Client: My target is a STAS/SEC14 domain-containing protein from Alteromonadaceae: MVNKIPHGTYTLALQGQMVVCDYAGSFNLAGVEALIRDVLALTQHLPRWVLFQRPEPSAAVTFDAVEPMMNGYLAFQQAGCLAVAIVERSFFVHAGKPYRPAALTLEIRIKPDEDELLLWLQEQLHVK

My starting antibody Fv is: VH: EVTLKESGPALVKPTQTLTLTCTFSGFSLDTSDVGVGWIRQPPGKALEWLANIYRKDFKLYNPSLKNRLTISKDTSKNQVVLTMTNMDPVDTATYYCARLTGNTFDVWGQGTMVTVSS VL: DIQMTQSPSSLSASVGDRVTITCLASEDIIDELAWYQQKPGKAPKLLIYAADTLESGVPSRFSGSGSGTDYTLTISSLQPEDFATYYCQQGMNLLLTFGGGTKVEIK

Co-folded model of the target and the binder:
Amino acid sequence: MVNKIPHGTYTLALQGQMVVCDYAGSFNLAGVEALIRDVLALTQHLPRWVLFQRPEPSAAVTFDAVEPMMNGYLAFQQAGCLAVAIVERSFFVHAGKPYRPAALTLEIRIKPDEDELLLWLQEQLHVK
Amino acid sequence: EVTLKESGPALVKPTQTLTLTCTFSGFSLDTSDVGVGWIRQPPGKALEWLANIYRKDFKLYNPSLKNRLTISKDTSKNQVVLTMTNMDPVDTATYYCARLTGNTFDVWGQGTMVTVSS
Amino acid sequence: DIQMTQSPSSLSASVGDRVTITCLASEDIIDELAWYQQKPGKAPKLLIYAADTLESGVPSRFSGSGSGTDYTLTISSLQPEDFATYYCQQGMNLLLTFGGGTKVEIK
Repeated sequence: MVNKIPHGTYTLALQGQMVVCDYAGSFNLAGVEALIRDVLALTQHLPRWVLFQRPEPSAAVTFDAVEPMMNGYLAFQQAGCLAVAIVERSFFVHAGKPYRPAALTLEIRIKPDEDELLLWLQEQLHVK
Repeated sequence: EVTLKESGPALVKPTQTLTLTCTFSGFSLDTSDVGVGWIRQPPGKALEWLANIYRKDFKLYNPSLKNRLTISKDTSKNQVVLTMTNMDPVDTATYYCARLTGNTFDVWGQGTMVTVSS
Repeated sequence: DIQMTQSPSSLSASVGDRVTITCLASEDIIDELAWYQQKPGKAPKLLIYAADTLESGVPSRFSGSGSGTDYTLTISSLQPEDFATYYCQQGMNLLLTFGGGTKVEIK
């Protein structure tokens, strides 16, 4: 049996220079890789952009996807991502912290207040 | 050859803190996919997962017990330590440590029986 | 938490019989399933990981199958040394859950 089918559900919306990602369920490696590829494709002609992640409470990752997920943020940084905001709504939003790459310098901000995060992301887009 | 061995007290009184040490050889917790986990088994009952630790101190805890569990490692000594607070007679079990590849326990220690009684 | 329902809880079979043990997960675990064998007084031993991959040194009469929520361990021709308790285990969402176990007794 081949376990290459992406798992985890998400929608992406591009609102100017902000990618809004709503997501749910457990992401396997193929699911994380698919999400990363889709975000990079959506932003390929944007020199500067931000990411807003809004998990449902069920959102999680498999073990083998934790470190690749963190390397995905490094790929986003290299592609012009200025900041990442994550609504603190899933048990697993902090799961990647031990595996943060040293080269990843963008701020990932995790808070329960969605309006606070949105305001912060808008500020990141206006600061040069 | 990969081996793991559990050590700690055989008898603990209610409310005391249990400290178990897993001493292992044949692998290092600095490699990317390898971890050490703890599992317990009450006499005649099913296996119950307790906690895992991987490189860079990535830790996972059974949510029903997380307020009582602390896992740590000393890679210079090839040891993992589990601490469980507020022991109760229902915590009487054989405690195993095991090597993880991902979330699969591929090599197990022999286990150590811990009895909790007055 | 993902709940694992293992059935039957016990069974009796003769040497040479085909034995089937099932695990039902409360949600799709996408083949993140392992099977363990435990003999009385001994630590568990890994038999199968990733739902269908035999661990090195495990006899080929053991096989795993299934997908989604439904998984099966099969022993194609039961041997006297297969008298044991069998456990499934999932690790899909970074939380590990064991099934309740299946005790296999030889008639």

How does it sit?

Consultant: Every structure and binding outcome here is predicted from modeled complexes, not measured. Numbering runs sequentially along each chain.

In CDR-H2, VH Tyr54, Arg55, Lys56 and Phe58 cover a patch around target Phe63, Glu67 and Tyr99. In CDR-L3, VL Met92 meets target Ser26, and VL Leu94 and Leu95 meet target Phe92. In CDR-L1, VL Ile30 touches target His7, while VL Glu32 lies near the similarly charged target Asp64.

Client: VH Phe58 rests against target Phe63, Val66, Pro98 and Tyr99. Would VH Phe58Leu mature affinity?

Consultant: No, it sharply erodes predicted affinity. No reliable pose emerges, but leucine may be too small to replace the ring.

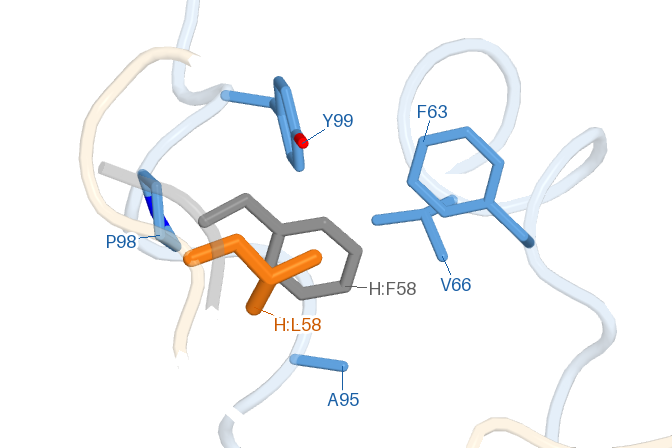
VH Phe58Leu, with the old side chain gray, the new one orange, and target residues including Phe63 and Tyr99 blue. Dashes in these pictures mark polar contacts in a single prediction; the text follows the consensus of the predictions, so the two can differ.

Client: VL Asn93, in CDR-L3, grazes target Ser26, Ala60, Val61 and Phe92. Does VL Asn93Gly make the binder stick better?

Consultant: No, predicted binding is far worse. The binder's placement is uncertain; glycine might make the loop too flexible.

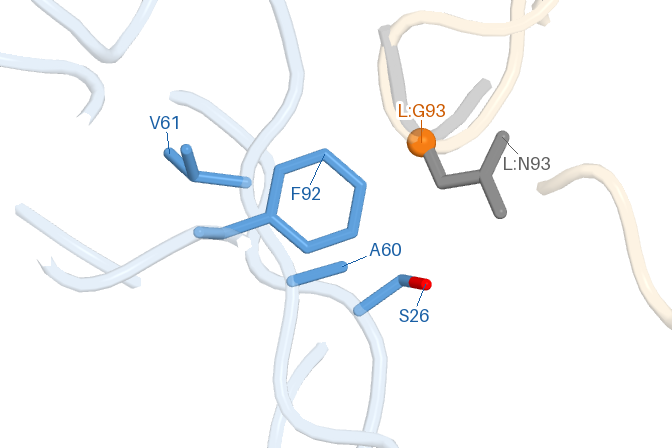
VL Asn93Gly beside target Ser26, Ala60, Val61 and Phe92.

Client: Back at the ring contacting target Phe63 and Tyr99, is VH Phe58Val an upgrade or a downgrade?

Consultant: A large predicted downgrade, with no trustworthy pose. Short, branched valine probably cannot span this hydrophobic patch.

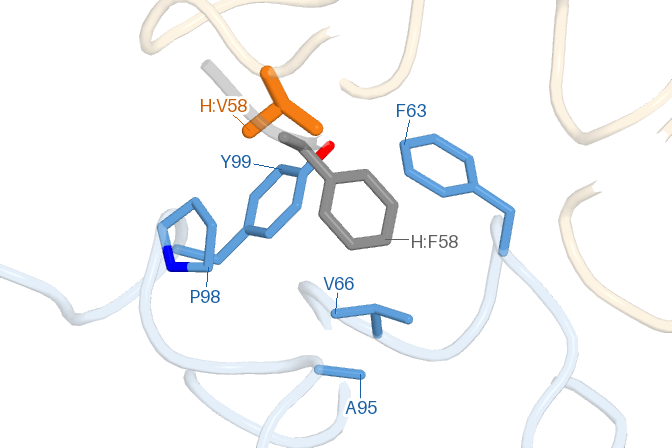
VH Phe58Val beside target Phe63, Val66, Pro98 and Tyr99.

Client: VH Ser32, in CDR-H1, only brushes target Phe63. Would VH Ser32Lys make binding worse or better?

Consultant: Far better in the prediction, so this becomes the running best. The lysine just reaches target Glu67, and VH Asp33 now settles against target Phe63. Charge attraction may help, though such light contact hardly explains so large a gain.

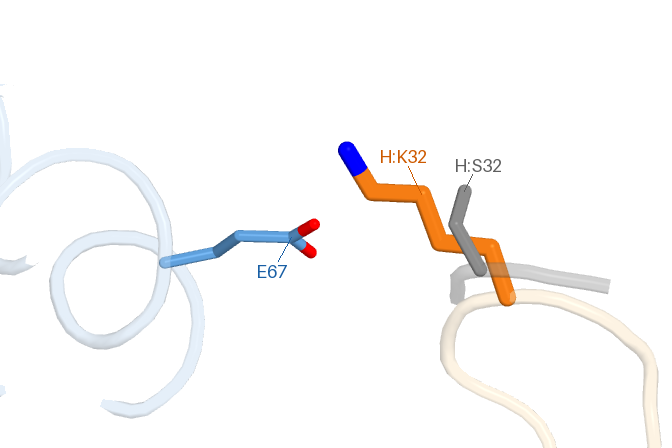
VH Ser32Lys beside target Glu67.

Client: With that mutation kept, VH Phe58 also touches target Ala95. Would VH Phe58Asn bind better or worse than the running best?

Consultant: Worse, as modeled. Asparagine hydrogen-bonds to the target Pro98 backbone and touches target Tyr99, but the pose shifts. Contacts form with target Phe91 and Phe63, while VH Arg55 and Lys56 leave target Tyr99 and the salt bridge to target Glu67 breaks. The new contacts apparently cannot repay those losses.

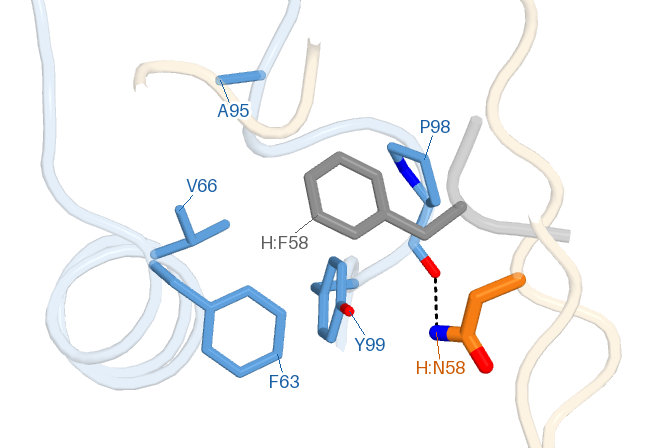
VH Phe58Asn beside target Phe63, Ala95, Pro98 and Tyr99.

Client: On that same hydrophobic patch, how does VH Phe58Tyr compare with the running best?

Consultant: Its predicted affinity falls far short. Tyrosine keeps most contacts and hydrogen-bonds to the target Ala95 backbone, but loses target Val66. CDR-L1 gains contacts with target Ser26 and Thr62. These changes do not explain the drop; burying a hydroxyl may be costly.

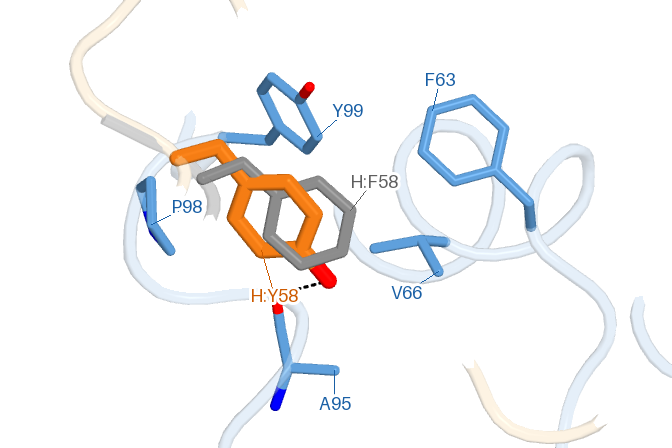
VH Phe58Tyr beside target Phe63, Val66, Ala95 and Tyr99.

Client: VH Gly102, in CDR-H3, skims target Phe63. Would VH Gly102Tyr be affinity-maturing?

Consultant: No, it erodes computed affinity. Tyrosine does lie against target Phe63, but fitting a rigid ring there may strain the loop.

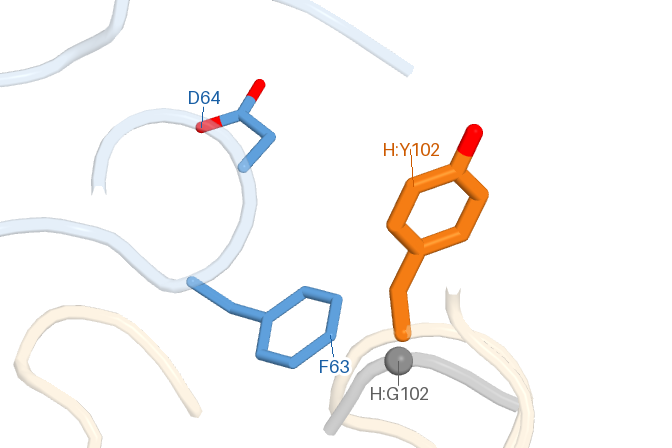
VH Gly102Tyr beside target Phe63 and Asp64.

Client: VL Met92 currently leans on target Ser26 and Thr62. Does VL Met92Ala improve the grip?

Consultant: Yes, predicted binding improves, and the mutation joins VH Ser32Lys in the running best. A backbone hydrogen bond to target Ser26 replaces methionine's packing. The smaller side chain probably lets the loop approach more closely.

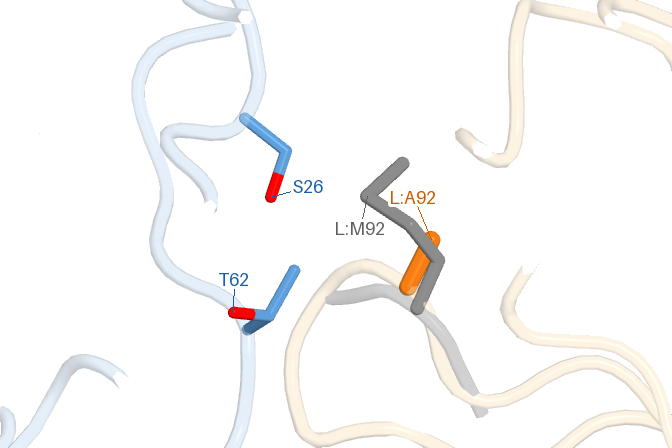
VL Met92Ala beside target Ser26 and Thr62.

Client: VH Arg55 forms a salt bridge with target Glu67 and lies against target Tyr99. Is VH Arg55Val an upgrade or a downgrade?

Consultant: A steep downgrade in predicted binding. Valine scarcely reaches target Tyr99, and VH Asp33 leaves target Phe63. VH Lys32 takes over the salt bridge, but apparently cannot replace arginine's combination of charge and packing.

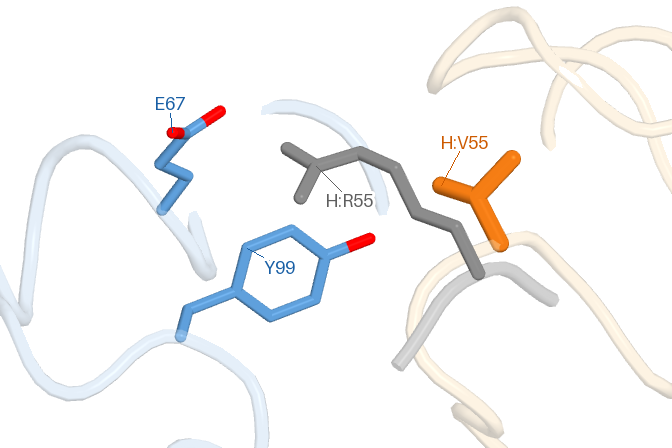
VH Arg55Val beside target Glu67 and Tyr99.

Client: By this round, VL Asn93 rests on target Phe92. Would VL Asn93Leu make binding worse or better?

Consultant: Far worse, by prediction. Leucine contacts target Ser26, Ala60 and Phe92, but VL Ala92 loses its backbone hydrogen bond. Since glycine also fares badly, asparagine may support the loop's shape.

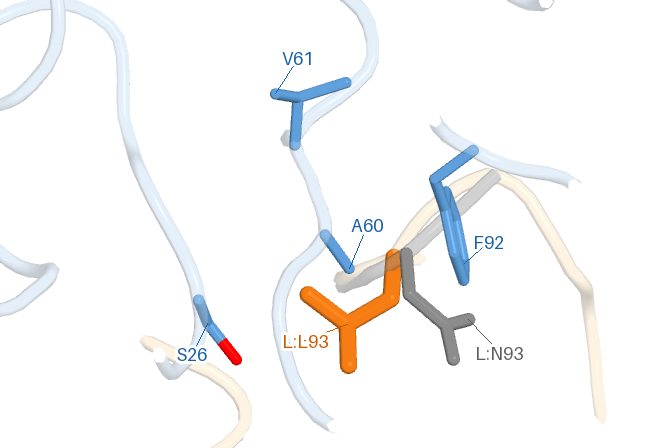
VL Asn93Leu beside target Ser26, Ala60, Val61 and Phe92.

Client: VH Tyr54 presses against target Phe63. Would VH Tyr54Trp bind better or worse than the running best?

Consultant: It is expected to bind worse. Tryptophan keeps that contact, but VH Asp33 loses its own with the same residue, perhaps crowded out by the larger ring.

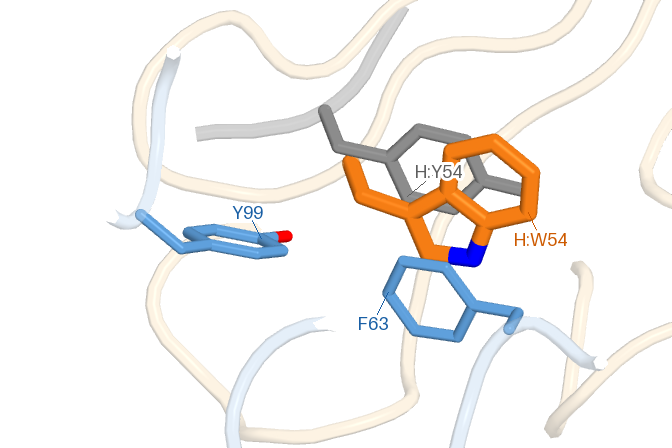
VH Tyr54Trp beside target Phe63 and Tyr99.

Client: With VL Ala92 in place, VH Phe58 touches target Phe63, Pro98 and Tyr99. How does VH Phe58Asn compare in this round?

Consultant: It falls far short of the running best in predicted affinity. Asparagine keeps target Pro98 and Tyr99, hydrogen-bonding to the latter, but loses target Phe63. A polar bond again seems a poor substitute for the ring.

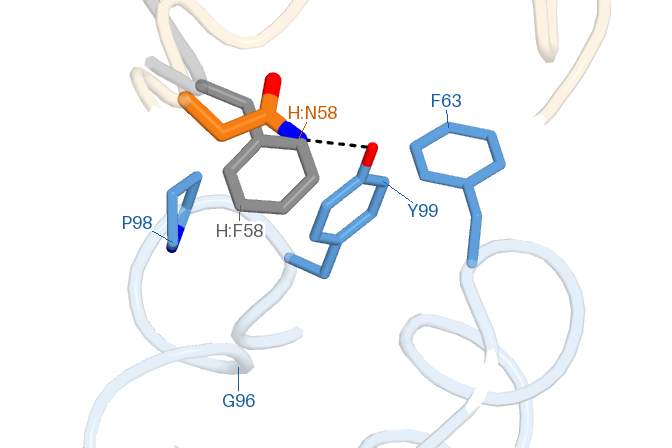
VH Phe58Asn beside target Phe63, Gly96, Pro98 and Tyr99.

Client: The VL Ala92 backbone hydrogen-bonds to target Ser26. Would VL Ala92Pro mature affinity?

Consultant: No, modeled affinity declines. Proline loses that bond and only grazes target Ser26, Val61 and Thr62. Its ring probably restricts the backbone geometry the bond needs.

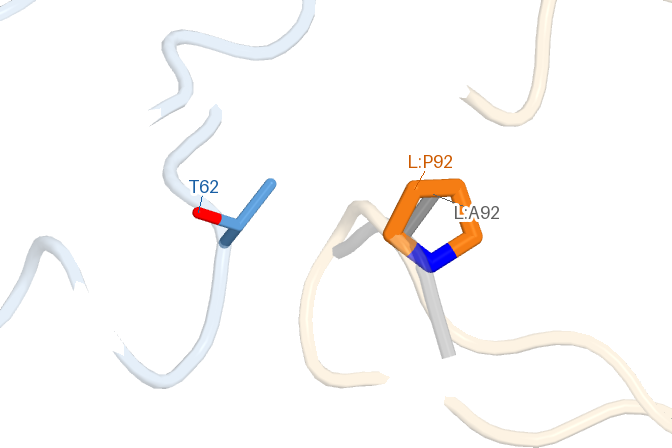
VL Ala92Pro beside target Thr62.

Client: VH Gly102 still makes only glancing contact with target Phe63. Does VH Gly102Lys make the binder stick better?

Consultant: No, predicted binding stays roughly where it is, so glycine remains. Lysine finds no lasting partner; VL Ile30 gains target Asn28, while VH Asp33 loses target Phe63. Unlike tyrosine, flexible lysine may simply swing clear.

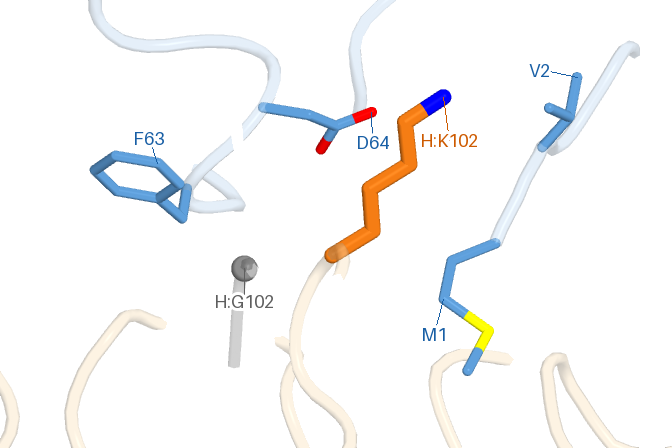
VH Gly102Lys with target Met1, Val2, Phe63 and Asp64.

Client: Returning to the arginine that engages target Glu67 and Tyr99, is VH Arg55Ser an upgrade or a downgrade?

Consultant: A severe predicted downgrade. Serine hardly meets target Tyr99, and VH Lys32 again picks up the salt bridge. Polar or hydrophobic, a short neutral side chain seems inadequate here.

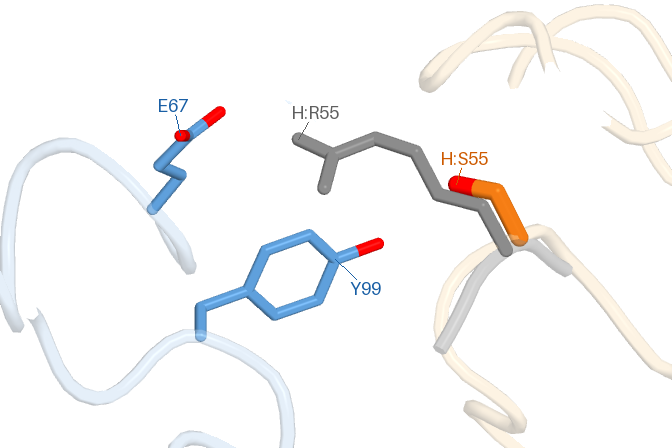
VH Arg55Ser beside target Glu67 and Tyr99.

Client: VH Asp33, in CDR-H1, sits against target Phe63. Would VH Asp33Asn make binding worse or better?

Consultant: Better, as predicted, making this the running best. Asparagine contacts target Asp64 instead. Removing a negative charge while keeping a similar shape likely eases repulsion from that acidic residue.

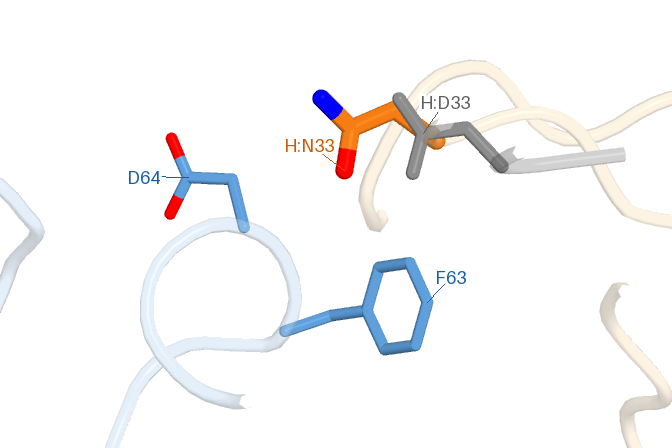
VH Asp33Asn beside target Phe63 and Asp64.

Client: Which design is best overall?

Consultant: The one carrying VH Ser32Lys, VH Asp33Asn and VL Met92Ala. It has a confidently modeled interface and is predicted to bind far better than the start.

Its sequence is: VH: EVTLKESGPALVKPTQTLTLTCTFSGFSLDTKNVGVGWIRQPPGKALEWLANIYRKDFKLYNPSLKNRLTISKDTSKNQVVLTMTNMDPVDTATYYCARLTGNTFDVWGQGTMVTVSS VL: DIQMTQSPSSLSASVGDRVTITCLASEDIIDELAWYQQKPGKAPKLLIYAADTLESGVPSRFSGSGSGTDYTLTISSLQPEDFATYYCQQGANLLLTFGGGTKVEIK

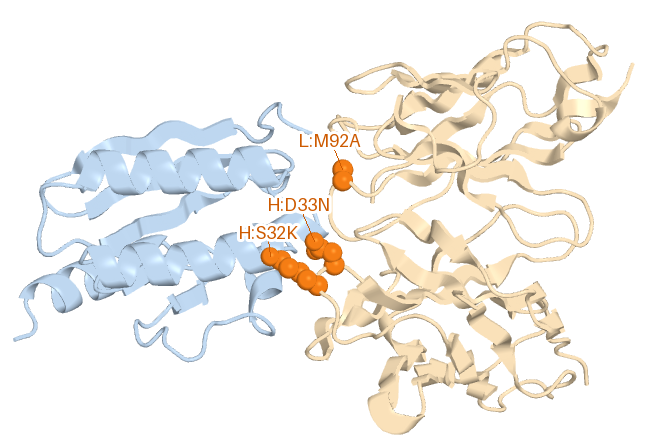
The final complex, with the target pale blue, the binder pale orange, and side chains differing from the start as orange spheres.

Client: What does this target want from a binder?

Consultant: The predictions favor a CDR-H2 core with phenylalanine at VH 58 on target Phe63, Val66, Ala95, Pro98 and Tyr99, arginine at VH 55 joining target Glu67 and Tyr99, and tyrosine at VH 54 on target Phe63. Near the acidic target Asp64 and Glu67, they favor lysine at VH 32 and neutral asparagine at VH 33.

In CDR-L3, they favor small alanine at VL 92, its backbone bonded to target Ser26, and asparagine at VL 93. VL Leu94 and Leu95 cover target Phe92, though no round tests them.

They disfavor smaller or more polar replacements for VH Phe58, short neutral residues at VH 55, tryptophan at VH 54, tyrosine at VH 102, proline at VL 92, and glycine or leucine at VL 93. Extra contacts alone are a poor guide, since several variants gain them and still lose predicted affinity.